Scientist: How does a nanobody hold a surface that mixes greasy side chains with polar groups needing hydrogen bonds? That is the problem posed by this site on a PqqD family protein from Bacillota.

The target is: MKIKSDYVMREVAGTYVVVPTGKTSIDFSGMISLNGTGAFLWKQLAEDKSEQDLLSAMLEEYETEKATARADISEFLKKLKEADLLE

The starting nanobody is: QVQLVESGGGLVQPGGSLRLSCAASGFSLSSYNIKYLGWFRQAPGQGLEAVAAINSRSGSTYYADSVKGRFTISRDNSKNTLYLQMNSLRAEDTAVYYCAASEYSPKNDFVAKFYWGQGTLVTVSS

In silico complex, binder last:
């Protein structure tokens, strides 16, 4: 799983906003906001990563329970798929 | 159904002022579930730029460097409306301006959906 190359993340007012990079017609359907943990996972997906790769990265970076982290990653990926942000 | 409707765009001379409005319906701008309120713009031949924003819970504001000191974001909860006061307008401020809002997710706060309007055109020209 990998983020589409035509979207970028910007920090705005203490939150992160994903916006399209194109200079023509804008597709707002891919716009989302991310918190700090969401931004961390977004950065991991700059390269092709599995769900297990994301879990391992999250458990290394944060003090969280494995079951909680797995559920959070699953919901994160679901929302990225709904916004059509994954290659 | 959540809806954002922008208004107040038009033709204005350099140095002039406009106030953009964004009327919200189907949700309250003062709701604790609102994470982010903001204005974006797209100038001709340019990408989308974040102009100004409010973090709904903290009240912290953001301004793009190009508009600091000239633009003020605000909201009126009694009218359920977000505003952008634009002063000392310049030709480079010519763009379609979009209002946007995001909510906290019910299950987690990692990712939130954005709602956005249809846009209002601002033209700054002699």
């Amino acid at each position: 799983m990998k983020i589409k190359s035509d979207y970028v993340m910007r920090e705005v007012a203490g939150t992160y906003v994903v916006v399209p990079t194109g200079k023509t017609s804008i597709d707002f359907s891919g716009m989302i906001s991310l918190n700090g943990t969401g931004a961390f996972l977004w950065k991991q997906l700059a390269e092709d990563k599995s769900e297990q790769d994301l879990l391992s990265a999250m458990l290394e970076e944060y003090e969280t329970e494995k079951a909680t982290a797995r559920a959070d990653i699953s919901e994160f990926l679901k929302k990225l798929k709904e916004a059509d942000l994954l290659e | 159904q959540v809806q954002l409707v922008e208004s107040g765009g038009g033709l204005v001379q350099p140095g002039g002022s406009l106030r953009l409005s964004c009327a919200a319906s189907g949700f309250s701008l003062s709701s604790y579930n609102i994470k982010y309120l903001g204005w974006f713009r797209q100038a001709p031949g340019q990408g989308l730029e974040a102009v100004a924003a409010i973090n709904s819970r903290s009240g912290s504001t953001y301004y793009a460097d190009s508009v600091k000191g000239r633009f003020t974001i605000s909201r009126d909860n009694s009218k359920n409306t977000l505003y952008l006061q634009m002063n000392s307008l310049r030709a480079e401020d010519t763009a379609v301006y979009y209002c946007a809002a995001s909510e906290y997710s019910p299950k987690n706060d990692f990712v939130a959906k954005f709602y956005w309007g249809q846009g209002t055109l601002v033209t700054v020209s002699s």

Colleague: Every structure and binding verdict here comes from computation, not from experiment. Numbering runs sequentially along each chain rather than by an antibody scheme. At the start, the binder's CDR3 makes backbone hydrogen bonds with target Ser33 and Asn35 and sets Phe110 against the target's helices. CDR1, CDR2 and framework residues cover the strand carrying target Val12 and Val17.

Scientist: With that design as the reference, to be replaced whenever a trial beats it, what does D109H do?

Colleague: Asp109 in CDR3 hydrogen-bonds through its backbone to target Asn35. The mutation ranks about level with the reference. Histidine keeps the bond, which probably explains the tolerance.

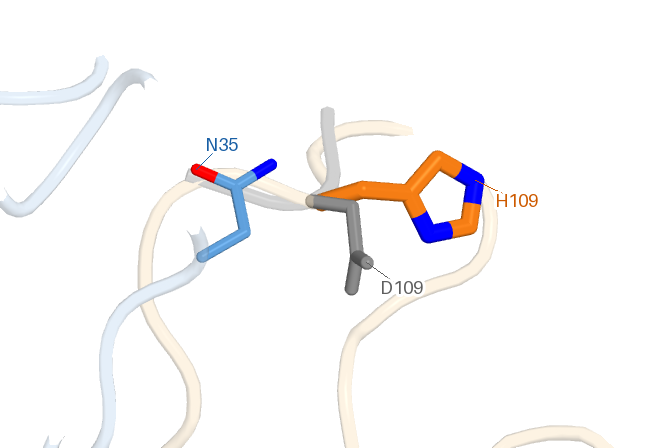
D109H is shown beside target Asn35, with the old side chain gray, the new one orange and the target's residues blue. Here and below, any dashes link polar atoms that lie close in one sampled model; only those that persist from model to model count as bonds in the text.

Scientist: And D109Y?

Colleague: It replaces the same backbone-bonded aspartate, and predicted binding is essentially unchanged. Tyrosine preserves the bond and rests against target Glu75, apparently to little benefit. Asp109 stays.

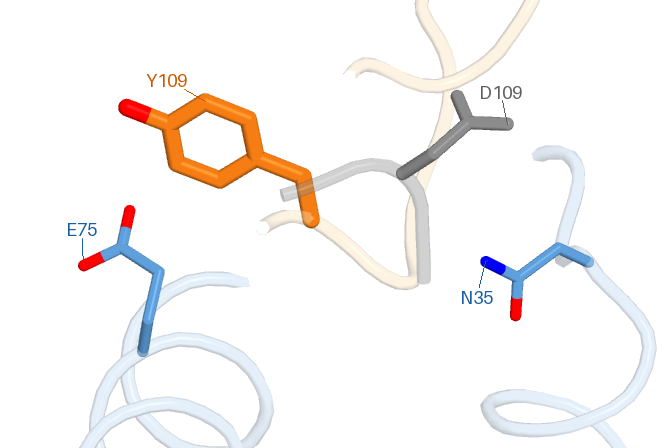
D109Y is shown with target Asn35 and Glu75.

Scientist: What about Y36L, in CDR1?

Colleague: Tyr36 lies against target Val12, Thr15 and Val17. The mutation is computed to be favorable and enters the reference. Leucine only grazes target Val12, Ala13 and Val17, while binder Phe110 gains contact with target Gly38. A smaller hydrophobic side chain may let the surfaces settle together more comfortably.

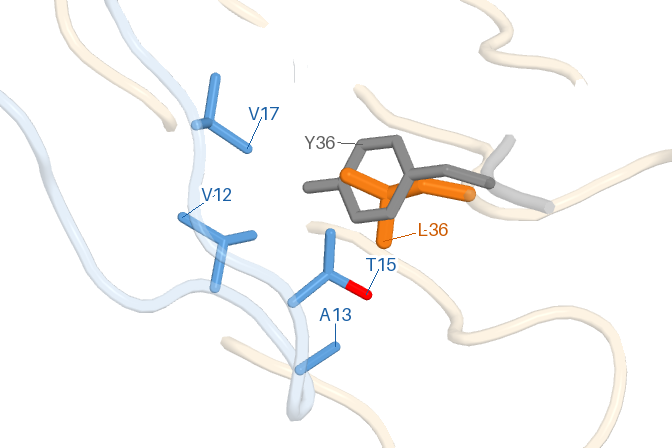
Y36L is shown with target Val12, Ala13, Thr15 and Val17.

Scientist: How does K35Q fare next door?

Colleague: Lys35 brushes target Thr15, Ser33, Leu34 and Asn35. The variant is a better predicted binder, so Gln35 is carried forward. Glutamine hydrogen-bonds to target Thr15, and a neutral amide may suit this polar patch better than a charge. CDR3 also trades contacts: the backbone bond to target Asn35 passes from Asp109 to Lys107, and Asp109 forms a salt bridge with target Lys79. Binder Ser102 and Ser105 lose their bonds to target Ser33 and Lys79, respectively.

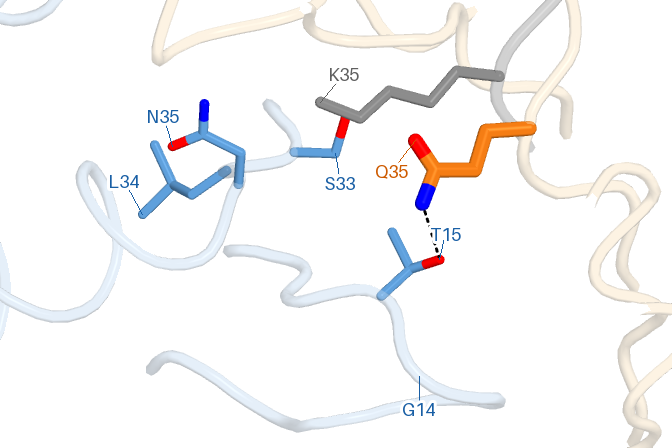
K35Q is shown with target Gly14, Thr15, Ser33, Leu34 and Asn35.

Scientist: What happens with N55Y, in CDR2?

Colleague: Asn55 touches target Ala13 and hydrogen-bonds to its backbone. This trial ranks far lower than the reference. The tyrosine cannot be placed reliably, so any explanation is tentative, but a bulky ring is unlikely to reproduce the small amide's bond.

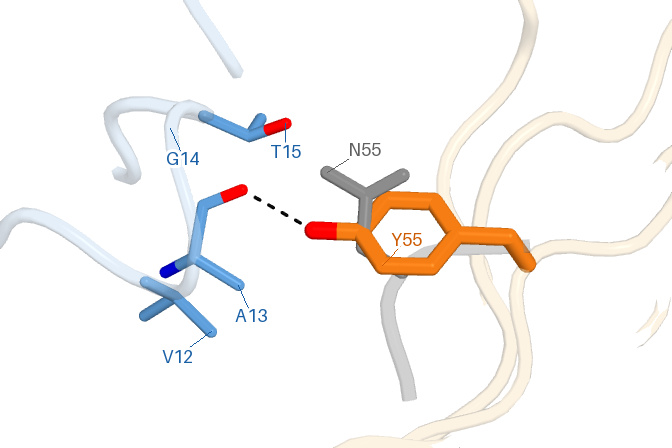
N55Y is shown with target Val12, Ala13, Gly14 and Thr15.

Scientist: And A53L, in the same loop?

Colleague: Ala53 makes only light contact with target Val12 and Ala13. The variant is inferior by the score. Leucine presses against target Val12 and binder Ser60 meets target Ala13, but binder Gln35 loses its bond to target Thr15. The added bulk may shift neighboring residues.

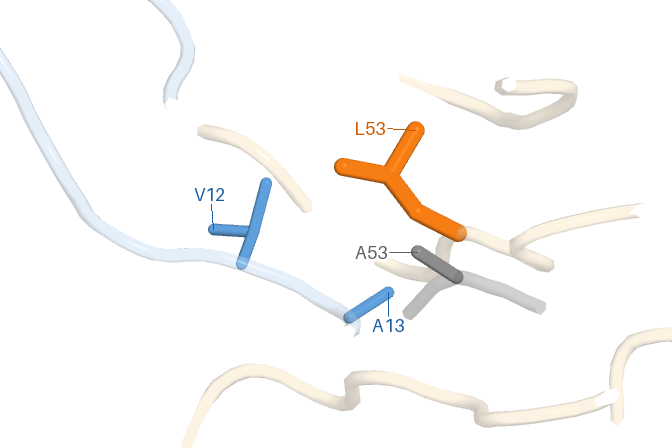
A53L is shown with target Val12 and Ala13.

Scientist: What does N108Y do in CDR3?

Colleague: Asn108 just reaches target Asp72. The ranking hardly moves, and the reference stands. Tyrosine's contact is equally faint, suggesting a peripheral position, although binder Ser102 regains its bond to target Ser33.

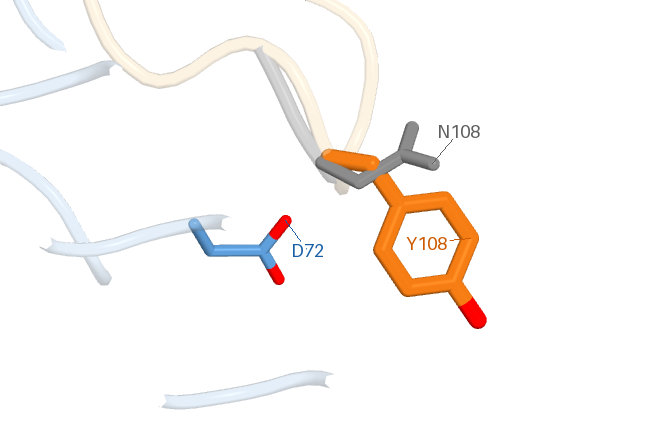
N108Y is shown with target Asp72.

Scientist: What about changing that serine, with S102L?

Colleague: In the reference, Ser102 skims target Thr15 and Ser33. The mutation is computed to be unfavorable. Leucine sits against target Ser33 and binder Leu48 reaches target Pro20. However, binder Phe110 loses target Leu41 and Met58, and binder Lys107 loses its bond to target Asn35. The larger side chain probably disturbs how CDR3 is seated.

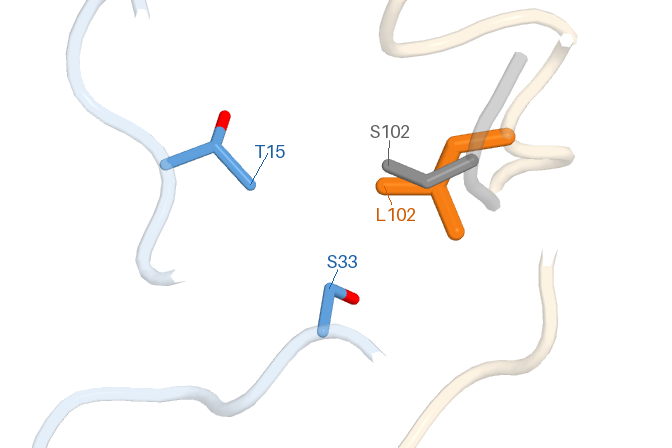
S102L is shown with target Thr15 and Ser33.

Scientist: How does N55I compare with the reference?

Colleague: It replaces the asparagine bonded to the backbone of target Ala13, and gives a much poorer predicted binder. Isoleucine still touches that alanine, but its side chain cannot hydrogen-bond, and binder Lys107 also lets go of target Asn35. Together with the tyrosine result, this suggests that the amide's bond matters more than contact alone.

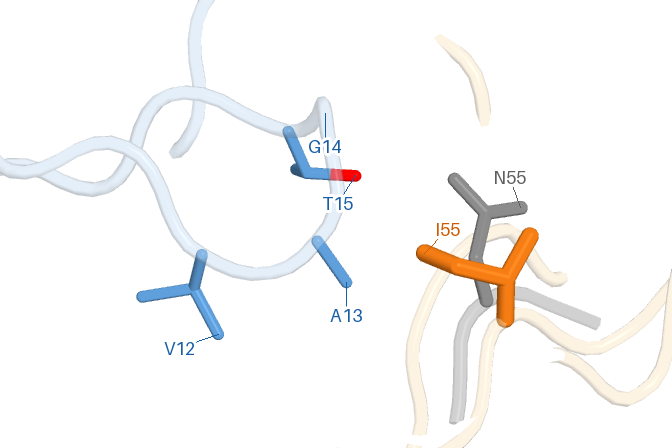
N55I is shown with target Val12, Ala13, Gly14 and Thr15.

Scientist: And T61V?

Colleague: Thr61 in CDR2 has a glancing contact with target Ala13. The variant is about equal by the score and is not kept. Valine finds no lasting partner on the target, so this position seems to contribute little.

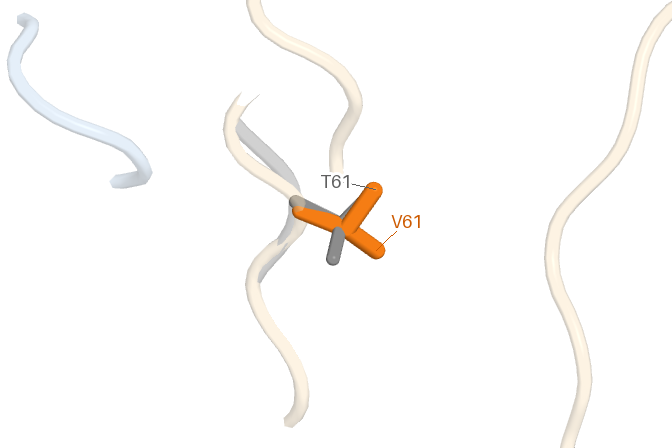
T61V is shown with no target residue near enough to draw.

Scientist: What comes of A53D?

Colleague: This again changes the alanine lightly touching target Val12 and Ala13. It is computed to be strongly unfavorable. Aspartate lies against target Val12, and the bond from binder Lys107 to target Asn35 disappears. Both replacements suggest limited room, and a charge beside a hydrophobic residue probably adds the cost of shedding water.

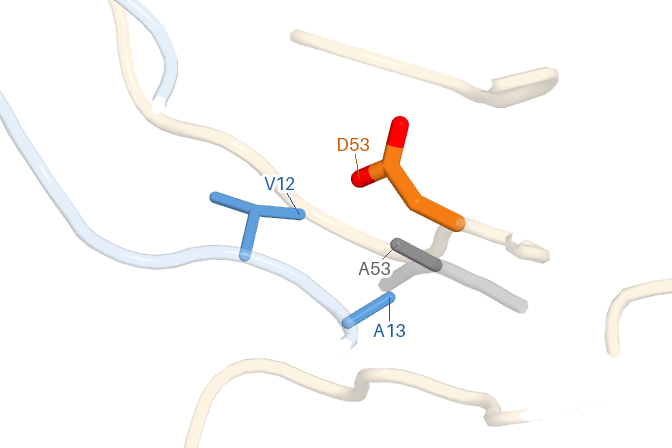
A53D is shown with target Val12 and Ala13.

Scientist: What about F114W, in CDR3?

Colleague: Phe114 rests on target Val17, Ile32 and Ser33. The variant is far inferior by the score. Tryptophan contacts target Val17, Met31 and Ile32, but not Ser33. Elsewhere, binder Gln35, Leu48 and Phe110 lose their respective links to target Thr15, Val19 and Met58. Such scattered losses suggest that the larger ring wedges the surfaces apart.

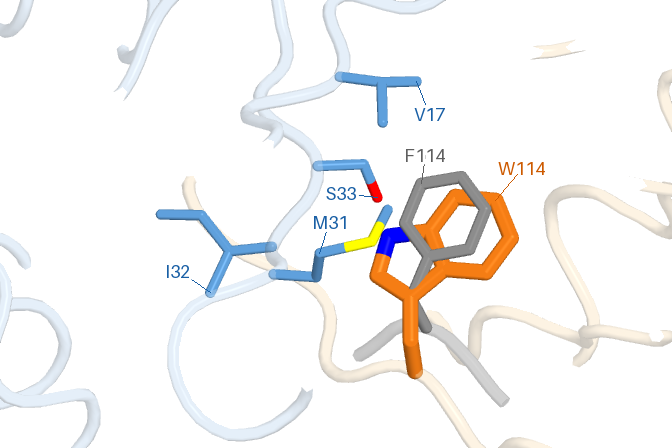
F114W is shown with target Val17, Met31, Ile32 and Ser33.

Scientist: How does S105Y turn out?

Colleague: Ser105 in CDR3 sits against target Asn35. The trial ranks lower. Tyrosine spreads over target Ser33, Leu34 and Asn35 and hydrogen-bonds to that leucine's backbone, while the backbone bond to target Asn35 returns from binder Lys107 to Asp109. These richer contacts do not explain the drop.

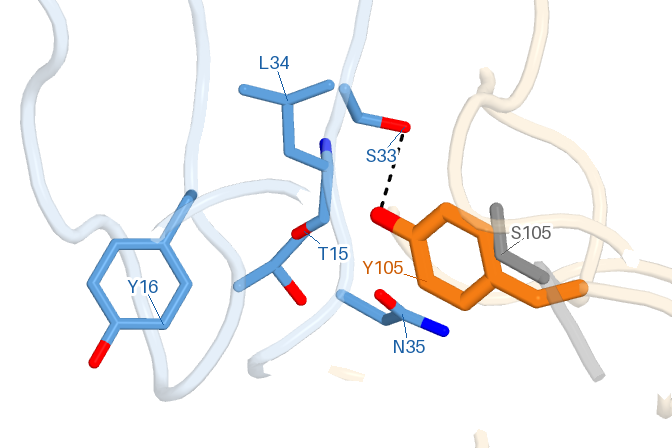
S105Y is shown with target Thr15, Tyr16, Ser33, Leu34 and Asn35.

Scientist: And L36S, back in CDR1?

Colleague: Leu36 now lies against target Val12 and Thr15. Serine makes a poorer predicted binder. It hydrogen-bonds to target Thr15, but binder Gln35 loses its own bond there, and leucine's nonpolar contact is gone. With tyrosine also ranking below leucine, a medium-sized hydrophobic residue seems to fit best.

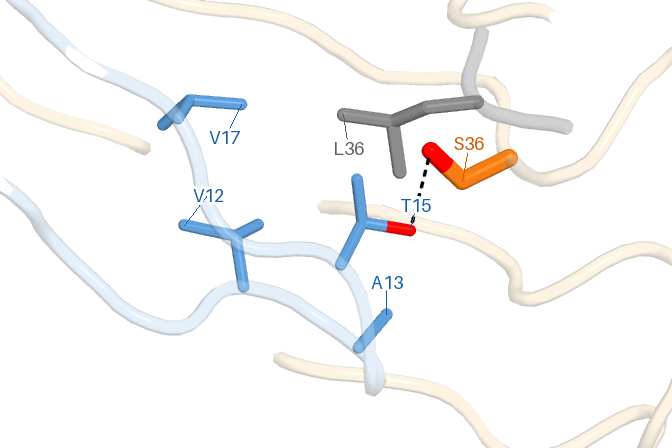
L36S is shown with target Val12, Ala13, Thr15 and Val17.

Scientist: What does E103L do?

Colleague: Glu103 in CDR3 only grazes target Ser33. The variant ranks far higher and becomes the reference. Leucine itself has no persistent contact with the target. Binder Gln35 switches its hydrogen bond from target Thr15 to Ser33 and nestles against both, while binder Leu48 and Tyr98 lose target Val19 and Ile26, respectively. Removing a charge near the interface or reshaping the loop may help, but the contacts do not account for so large a gain.

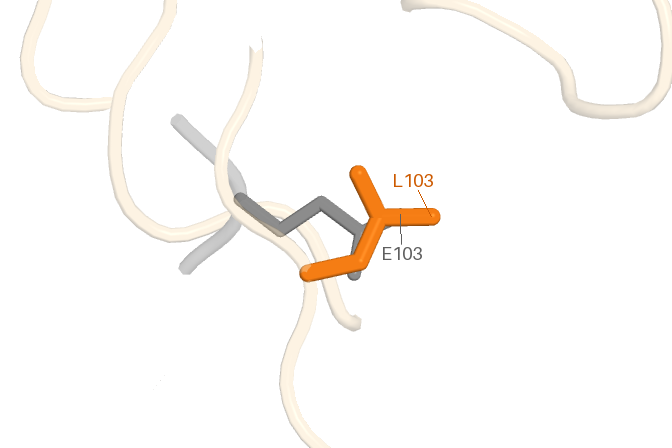
E103L is shown with no target residue near enough to draw.

Scientist: And F114L?

Colleague: In this reference, Phe114 covers target Val17, Met31, Ile32 and Ser33, and its backbone bonds to that of the methionine. The mutation is computed to be unfavorable. Leucine keeps only the packing against target Met31 and Ile32. Binder Gln35 loses its packing against target Ser33 and its bond to target Leu34, and binder Asn108 loses its bond to target Asp72. Leucine probably underfills a space that tryptophan overfills.

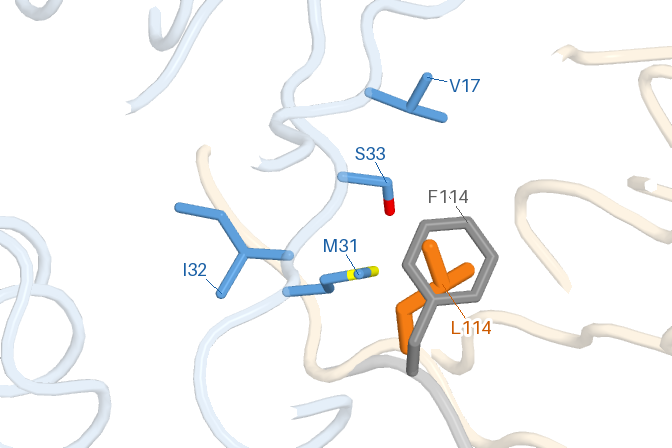
F114L is shown with target Val17, Met31, Ile32 and Ser33.

Scientist: Which design ranks highest overall?

Colleague: The one carrying K35Q+Y36L+E103L. It is a far better predicted binder than the start, and its interface is modelled with confidence.

Its sequence is: QVQLVESGGGLVQPGGSLRLSCAASGFSLSSYNIQLLGWFRQAPGQGLEAVAAINSRSGSTYYADSVKGRFTISRDNSKNTLYLQMNSLRAEDTAVYYCAASLYSPKNDFVAKFYWGQGTLVTVSS

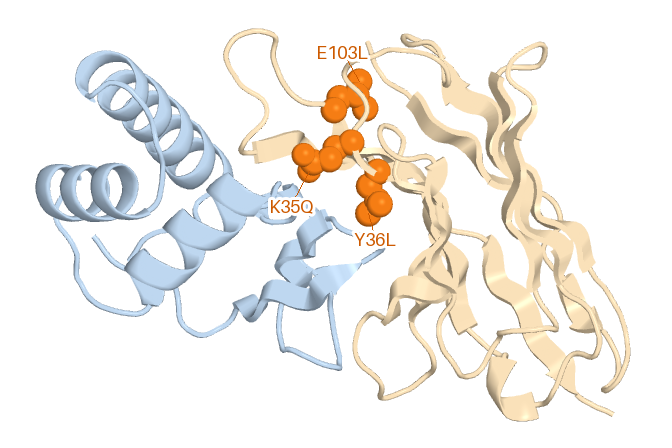
The whole final complex is shown with the target pale blue, the binder pale orange and the K35Q+Y36L+E103L side chains as orange spheres.

Scientist: So what does this target want from a binder?

Colleague: The predictions favor a CDR3 whose backbone pairs with target Met31, Ser33 and Asn35 through binder Phe114, Ala112 and Phe110. Binder Phe110 and Val111 supply hydrophobic contact around target Phe76, and framework Tyr98 and Trp116 cover target Phe28, though no trial varies those residues.

Among the binder positions tested, the predictions favor neutral amides at 35 and 55 for hydrogen bonding, leucine at 36 and little alanine at 53 beside target Val12, phenylalanine at 114, and leucine over glutamate at 103. Binder positions 61, 108 and 109 tolerate the mutations tried. The changes predicted to hurt are extra bulk at 53, 102 or 105, a negative charge at 53, serine at 36, loss of the amide at 55, and a larger or smaller side chain at 114.